The starting design was a 65-residue helical minibinder directed at a DUF1795 domain-containing protein from Nonomuraea. All structures and binding outcomes described here came from computational prediction, and none was measured.

Target sequence: MTVTVPWPNEASPGLRPFQISVPGGWTAIEPPGALIAFLGPERAGFRPNVVVFGERLPEDLPLGDVAEQVLLDLGADSILRPVAPDDPVAIREATVTVEGRGCRHLVLVAGQPDLSAGGLRTVHILLGTQLAGAPDVLPDIFSSFSCE

Starting binder sequence: MSEGFSKIEILMIEIEVEKVKLVLLFLRLELTDGHSPEIKREIKKVERELEELEEELEEERRRER

Structure prediction before any mutation:
């Protein structure tokens, strides 16, 4: 006897669809382990980029901790925190020096209820990177993120 | 579209992705007070994958010097 099992389902609810707007001339790729990445045109030897991650994570994992730990592990020198609350969205910004060049990271972590029972939630992570002196393109991209 | 980018550019994104995966695993392990053999095994797998990517990046940088 066999059974037909749909996916997503309560055991594996998948991730929610989302939308994001990027400037013209940006190219989408799908790196293994991420949902999608967007790379901008090269300027001054660097392509600004936004990488989107998605995971089902325990709902008691604070979104701000996720955002800050991502930046720390990427080598952040300092982290700027907005005044706004961290739920349902946490935002953090950091700078790092890479091979003598200043880079800026912007992270957004958004949580939505999971379809499954059992204390998980869907979390999207947007990680943006650009040169510190470059025109600031990341906030408009990040503000365009929406999830159903 | 990956064909339009250098191998170094792609490797840097892939390394970034693996670092984020590792962060999420460490945070999940911390919630269990370090008591999840399953999460520990996944961490070691990701650490090995990250090491391989970093070695590949270093090799690619040597080729372009």
């Amino acid at each position: 006897m066999t059974v037909t099992v749909p996916w997503p389902n309560e055991a594996s609810p998948g991730l929610r669809p989302f939308q994001i707007s990027v400037p013209g001339g940006w190219t989408a790729i799908e790196p293994p382990g991420a949902l999608i990445a967007f790379l901008g045109p090269e300027r001054a030897g660097f392509r600004p980029n936004v990488v989107v991650f998605g995971e089902r994570l325990p709902e008691d994992l604070p979104l701000g901790d996720v955002a800050e730990q991502v930046l720390l592990d990427l080598g952040a020198d300092s982290i700027l925190r907005p005044v706004a609350p961290d739920d349902p969205v946490a935002i953090r910004e950091a700078t790092v020096t890479v091979e003598g060049r200043g880079c800026r990271h912007l992270v957004l972590v958004a949580g939505q209820p999971d379809l499954s029972a059992g204390g998980l939630r869907t979390v999207h992570i947007l990680l943006g990177t650009q040169l510190a002196g470059a025109p600031d393109v990341l906030p408009d991209i990040f503000s365009s993120f929406s999830c159903e | 579209m990956s064909e339009g980018f250098s191998k170094i550019e792609i490797l840097m994104i892939e390394i970034e992705v693996e670092k984020v995966k590792l962060v999420l695993l460490f945070l999940r392990l911390e919630l269990t007070d370090g008591h999840s053999p399953e999460i520990k095994r996944e961490i070691k797998k990701v650490e090995r994958e990250l090491e391989e990517l970093e070695e590949e990046l270093e090799e690619e940088r040597r080729r372009e010097r």

The binder laid its first helix across the target's strands and an adjoining helix. At one end, binder Phe5, in the N-terminal loop, rested on target Thr27, Ile29, Leu39 and Arg47, while binder Glu9 formed a salt bridge with Arg47 close to the like-charged target Glu42. In the middle, binder Ile13, Val17 and Val20 covered a largely nonpolar surface including target Pro31, Val51, Phe53 and Val70, and binder Glu16 and Lys19 leaned on target Leu74. Binder Val23, Leu24, Leu27 and Leu31 continued the contact toward target Pro58 and Leu61. From the second helix, binder Arg61 paired with target Glu99.

Each design was made from, and compared with, the working design, meaning the best one up to that point. All substitutions were in the binder.

Design 1 carried K19F, and computed binding fell sharply. Lys19 had lain against target Leu74, but the variant could not be docked with confidence. Lysine offers a flexible hydrocarbon stem with a solvent-friendly tip, and a rigid ring may have suited this spot less well.

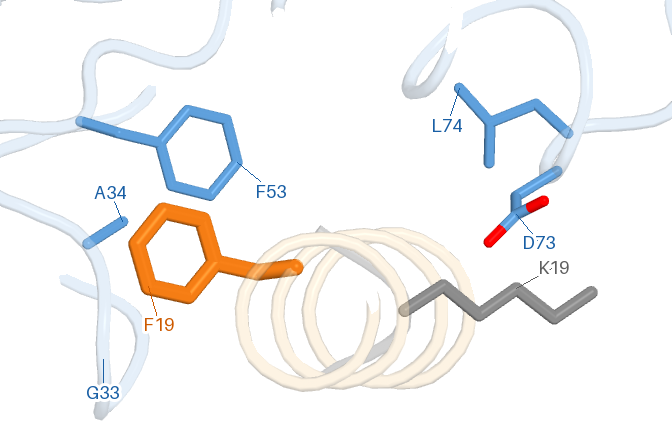
K19F overlaid on the earlier pose near target Asp73 and Leu74, with the old side chain gray, the new one orange and target residues blue. The close-ups each come from a single predicted structure, whose polar contacts are dashed; a bond that most other predictions lack is treated as absent in the text.

Design 2, F5D, gave a large predicted loss. The contacts of Phe5 with target Thr27, Ile29, Leu39 and Arg47 gave way to an uncertain placement of the whole binder. A short, charged aspartate was probably a poor cover for the nonpolar Ile29 and Leu39, even with an arginine nearby.

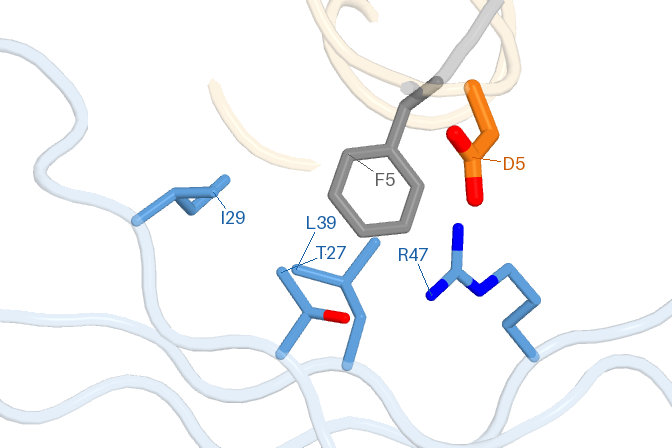
F5D beside target Thr27, Ile29, Leu39 and Arg47.

Design 3 combined K21T + R28W + L31N + R61K and badly underperformed in silico, yielding no reliable pose. Binder Lys21 had only grazed target Gly33, and Arg28 target Leu57 and Pro58. Leu31 had sat on target Pro58 and Leu61, and Arg61 had supplied the bridge to Glu99. The loss could not be assigned to any one substitution.

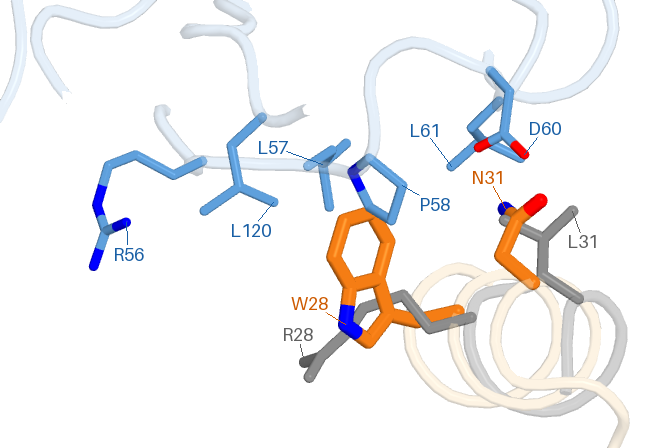
L31N and R28W overlaid on the earlier pose near target Leu57, Pro58 and Leu61.

With E9A + E14M + K19R + R28S, design 4 showed a steep drop in computed binding and no dependable pose. Alanine could not replace the salt bridge from Glu9 to target Arg47, which may have mattered. However, the Lys19 contact with target Leu74 changed too, as did the marginal contacts of binder Glu14 and Arg28.

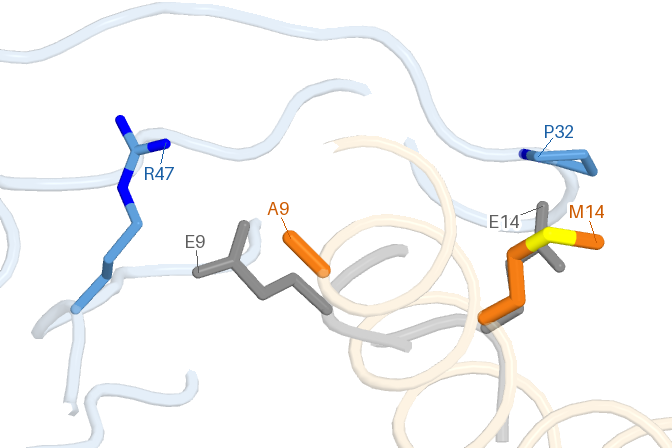
E9A and E14M with target Pro32 and Arg47.

Design 5 tested E9K alone, and the result was a large predicted loss. No trustworthy pose remained. The charge reversal put a positive group where Glu9 had paired with target Arg47, and any attraction to target Glu42 apparently failed to compensate.

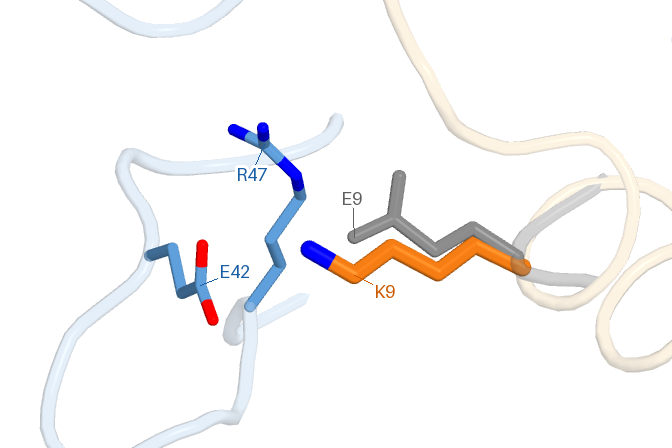
E9K overlaid on the earlier pose beside target Glu42 and Arg47.

In design 6, E9A + E18H + V20F + R28E sent computed binding far down and left the binder's position unresolved. Besides removing the Glu9 bridge, it put a bulky ring where Val20 had fitted against target Phe53 and Val70. Either could have been costly, while binder Glu18 and Arg28 had made only glancing contacts.

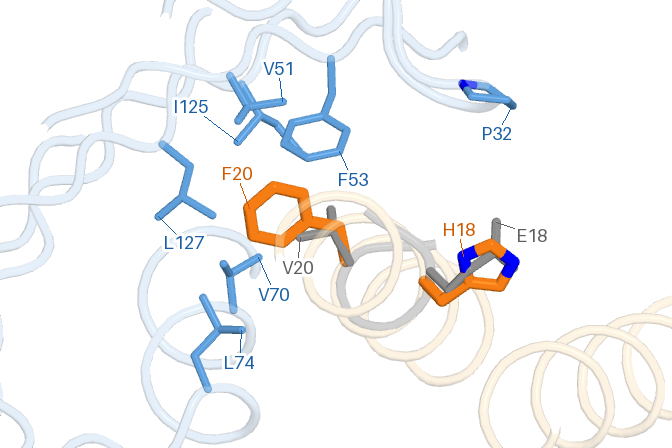
V20F and E18H overlaid on the earlier pose near target Pro32, Phe53 and Val70.

Design 7, F5L, outperformed the working design in silico. Leucine kept the phenylalanine's contacts with target Thr27, Ile29, Leu39 and Arg47, and binder Ile13 now reached Leu39 as well. A smaller side chain that was still hydrophobic may have let this end of the binder settle more closely. F5L was carried forward.

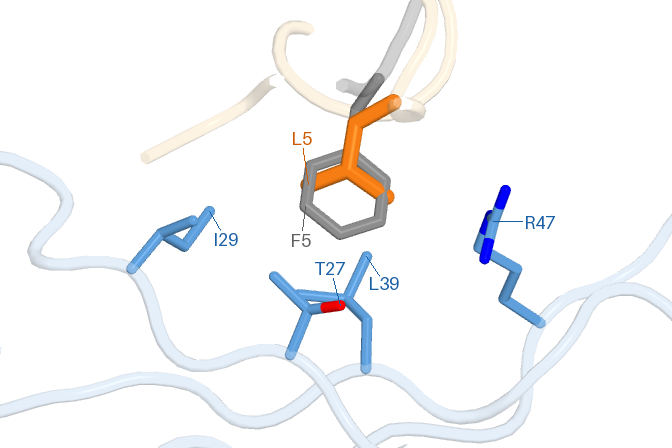
F5L with target Thr27, Ile29, Leu39 and Arg47.

Design 8 introduced E14M + V20S + L24M + R28A, for a large predicted loss with no credible pose. Serine put a small polar group where Val20 had met target Phe53 and Val70, a plausible cost. The effect was inseparable from the other substitutions, notably those of Leu24, which had contacted target Glu55 and Ile125, and Arg28, by then resting on target Leu57.

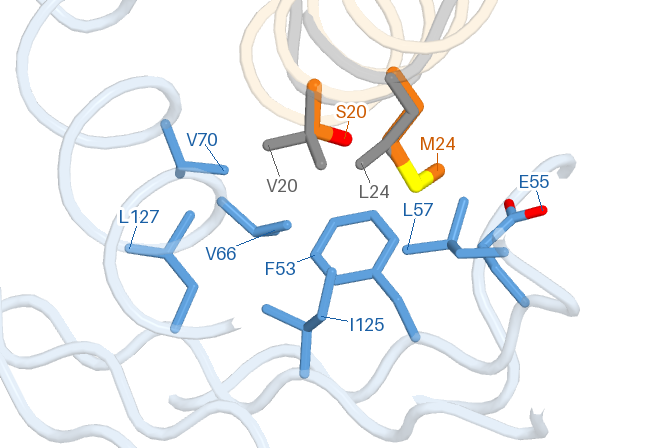
L24M and V20S overlaid on the earlier pose near target Phe53, Glu55, Val70 and Ile125.

Computed binding went up with L31G in design 9. Leu31 had packed against target Pro58 and Leu61, whereas glycine only brushed Pro58. Binder Arg28 gained a contact with target Glu55, and Val20 lost its contact with target Val70. The contacts did not clearly explain the gain, although removing bulk late in the helix may have allowed it to reseat. L31G joined F5L in the working design.

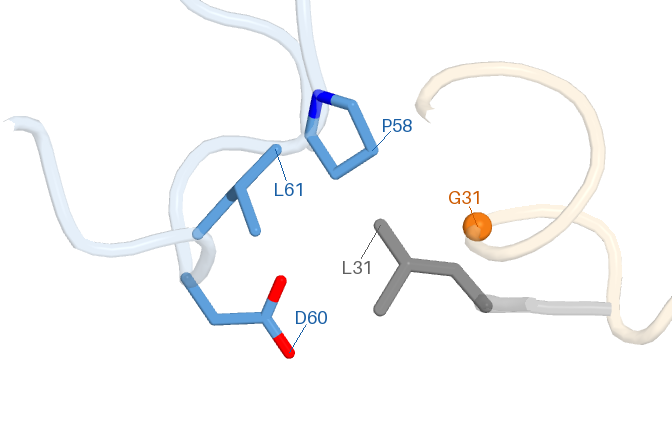
L31G near target Pro58, Asp60 and Leu61.

Design 10, L24K, underperformed by a wide margin in silico. Leu24 had contacted target Glu55, Leu57 and Ile125. Lysine formed a salt bridge with Glu55 but gave up both nonpolar partners, and binder Arg28 lost its own contact with Glu55. The new ion pair appeared to be worth less than the hydrophobic packing it displaced.

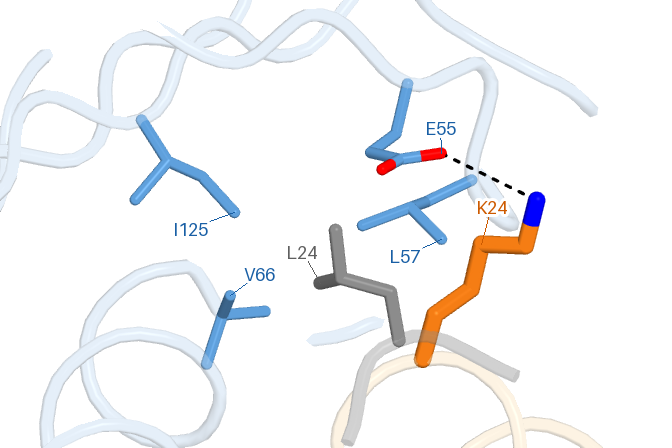
L24K with target Glu55, Leu57, Val66 and Ile125.

For design 11, L5E + V17I + V23Q + L24Y, the predicted loss was large and no pose could be trusted. Glutamate brought charge to the contact with target Leu39, as aspartate had in design 2. The other substitutions enlarged Val17 against target Pro31, Gly33, Ala34 and Phe53, made Val23 polar beside target Val70, and set a ring in place of Leu24. Their separate effects were unknown.

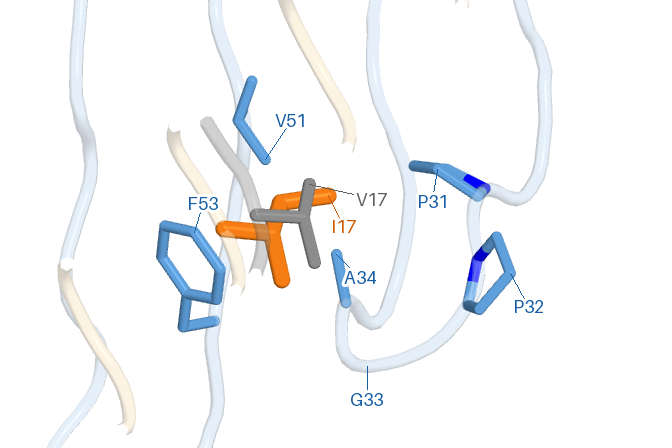
V17I with target Pro31, Gly33, Ala34 and Phe53.

Design 12 carried E3D + L5F + E9Q + E16R, and computed binding dropped markedly. Binder Asp3 lay near the like-charged target Glu42, and Phe5 scarcely reached Glu42 where leucine had covered Leu39 and Arg47. Gln9 touched target Phe46 instead of bridging to Arg47. Arg16 leaned on target Leu74, without the glutamate's packing on Leu127 or its hydrogen bond to Thr129. Binder Val20 regained target Val70, but Ile13 lost Pro31. Together, the substitutions seemed to loosen the N-terminal end of the interface.

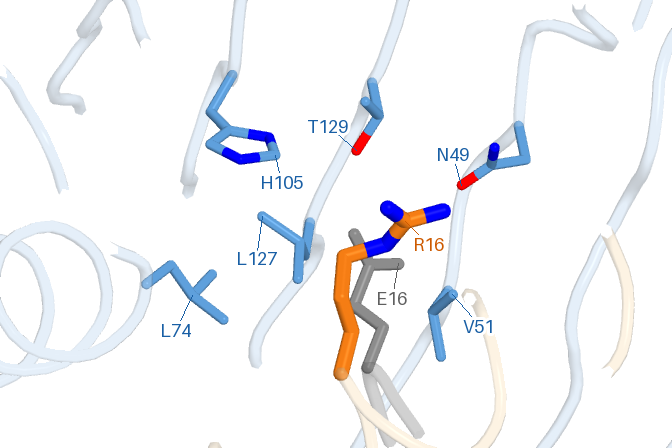
E16R with target Leu74, His105, Leu127 and Thr129.

Design 13, R61K, left computed binding essentially unchanged. Lysine kept the salt bridge from the second helix to target Glu99, suggesting that either positive side chain would serve. The working design retained arginine.

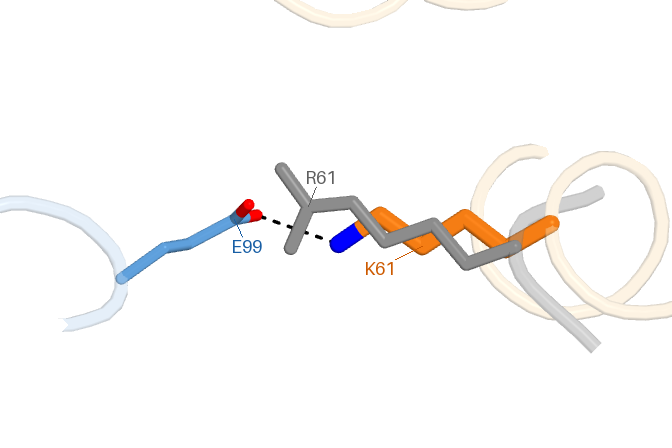
R61K beside target Glu99.

I13W, in design 14, produced a large predicted loss. Ile13 had fitted among target Pro31, Leu39 and Asn49, and with tryptophan there was no convincing pose. The double ring was probably too large for this space.

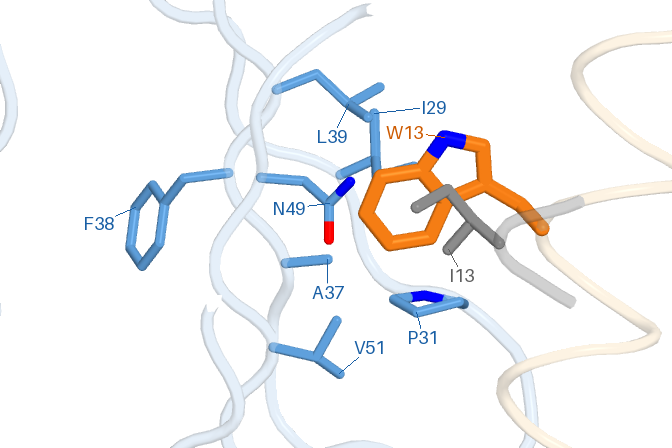
I13W with target Pro31, Leu39, Asn49 and Val51.

Design 15 combined E9K + V20I + L24V + L27M and strongly underperformed in silico. The binder adopted a different pose. Lys9 bridged to target Asp60, while Met27 lay on the target's Ile29 and Leu39 patch instead of on Leu61 and Val66, suggesting that the helix had roughly swapped ends. Ile20 remained on target Phe53, and Val24 moved to target Leu74. E9K had already been damaging alone, but the others may have contributed.

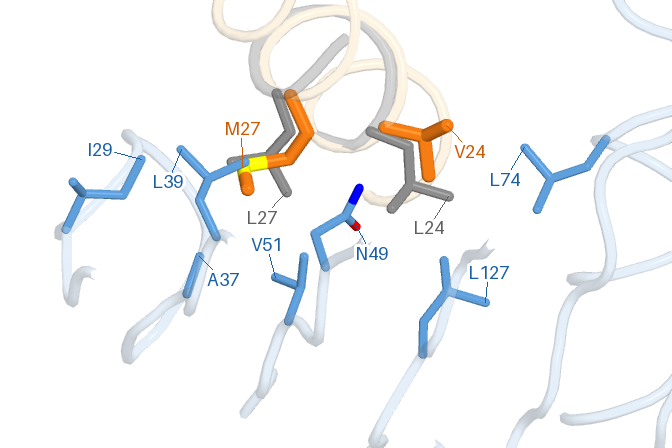
L27M and L24V, with the old binder overlaid on the new pose, near target Ile29, Leu39 and Leu74.

With I13M, design 16 saw computed binding go down. Methionine kept the contacts with target Pro31, Leu39 and Asn49 and added Val51, but binder Glu16 lost its hydrogen bond to target Thr129. The longer, more flexible side chain may have fitted less snugly than a compact branched one.

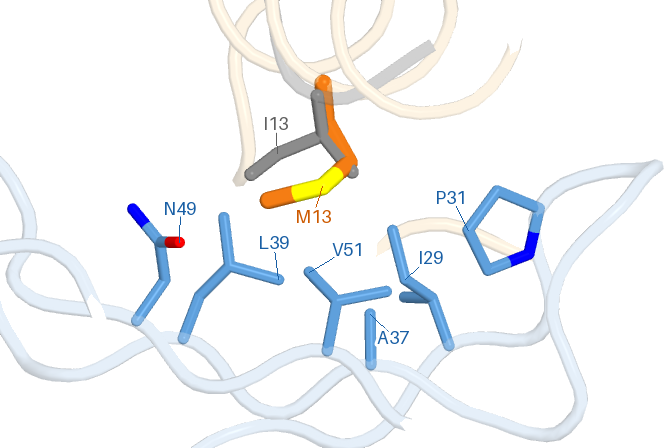
I13M with target Pro31, Leu39, Asn49 and Val51.

Design 17, S2P + L5V + F26N + L27F, gave a predicted gain. Pro2 rested on target Thr27 and Ile29, where serine had made no lasting contact, and Val5 kept Leu39 while releasing Arg47. Phe27 retained the leucine's contacts with target Leu61 and Val66 and added Gln69. Position 26 had no stable target contact before or after. Binder Glu16 exchanged its hydrogen bond to target Thr129 for contact with Leu74, and Val20 recovered target Val70. Added nonpolar coverage at both ends may have helped, but no substitution was isolated. All four were carried forward.

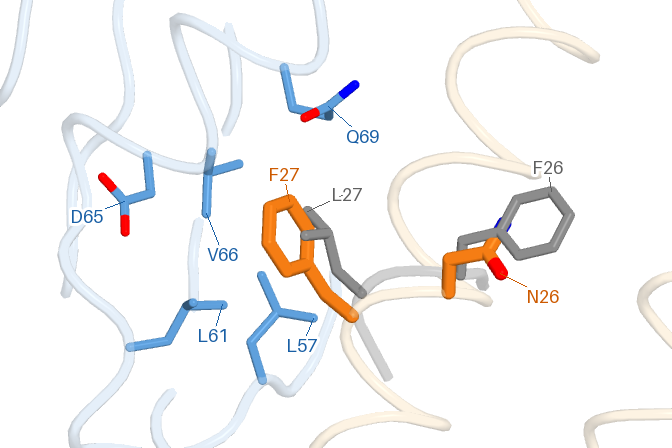
L27F and F26N near target Leu61, Val66 and Gln69.

Design 18, I13L, performed about as well as the working design in silico. Leucine contacted target Ile29 in place of Pro31 and Asn49, and binder Val5 picked up target Arg47. A branched side chain of the same size was apparently tolerated, and isoleucine was retained.

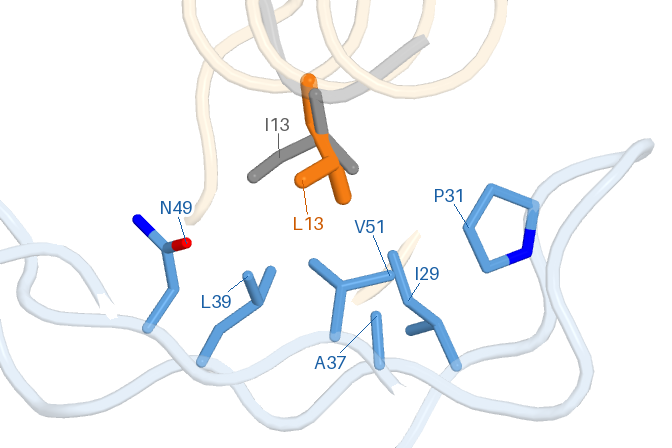
I13L with target Ile29, Pro31, Leu39 and Asn49.

The best design overall was design 17, which differed from the start by S2P + F5V + F26N + L27F + L31G. Its computed binding was far better than that of the starting design, and its interface was predicted with confidence. The model also showed a backbone hydrogen bond from binder Gly4 to target Arg47 and a salt bridge from binder Arg28 to target Glu55.

Final binder sequence: MPEGVSKIEILMIEIEVEKVKLVLLNFRLEGTDGHSPEIKREIKKVERELEELEEELEEERRRER

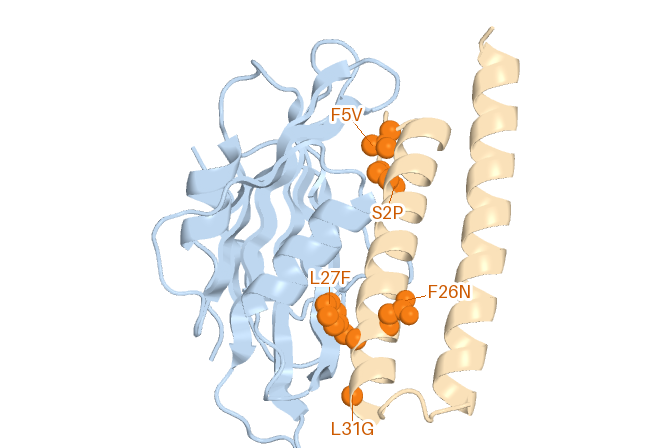
The final complex, with the target pale blue, the binder pale orange and side chains that differ from the start shown as orange spheres.

Taken together, the predictions favored a helix with a closely fitting hydrophobic face and charged partners at its margins. Binder position 5 called for a modest nonpolar side chain on target Leu39, position 13 for isoleucine or leucine, and position 24 for a hydrophobic residue, here leucine, against target Leu57 and Ile125. Valines at binder positions 17, 20 and 23 covered the center around target Phe53 and Val70, although none was varied alone. Pro2 and Phe27 extended the binder's coverage but were favored only as part of a set, and glycine was preferred to leucine at position 31. Among the charged residues, the predictions supported keeping binder Glu9 opposite target Arg47 and Lys19 beside target Leu74, with arginine or lysine at position 61 facing target Glu99. Binder Glu16 stayed against target Leu127 but was not tested separately. The changes to avoid, by these computations, were charge at positions 5 and 24, charge reversal at 9, an aromatic ring at 13 or 19 and, less severely, methionine at 13.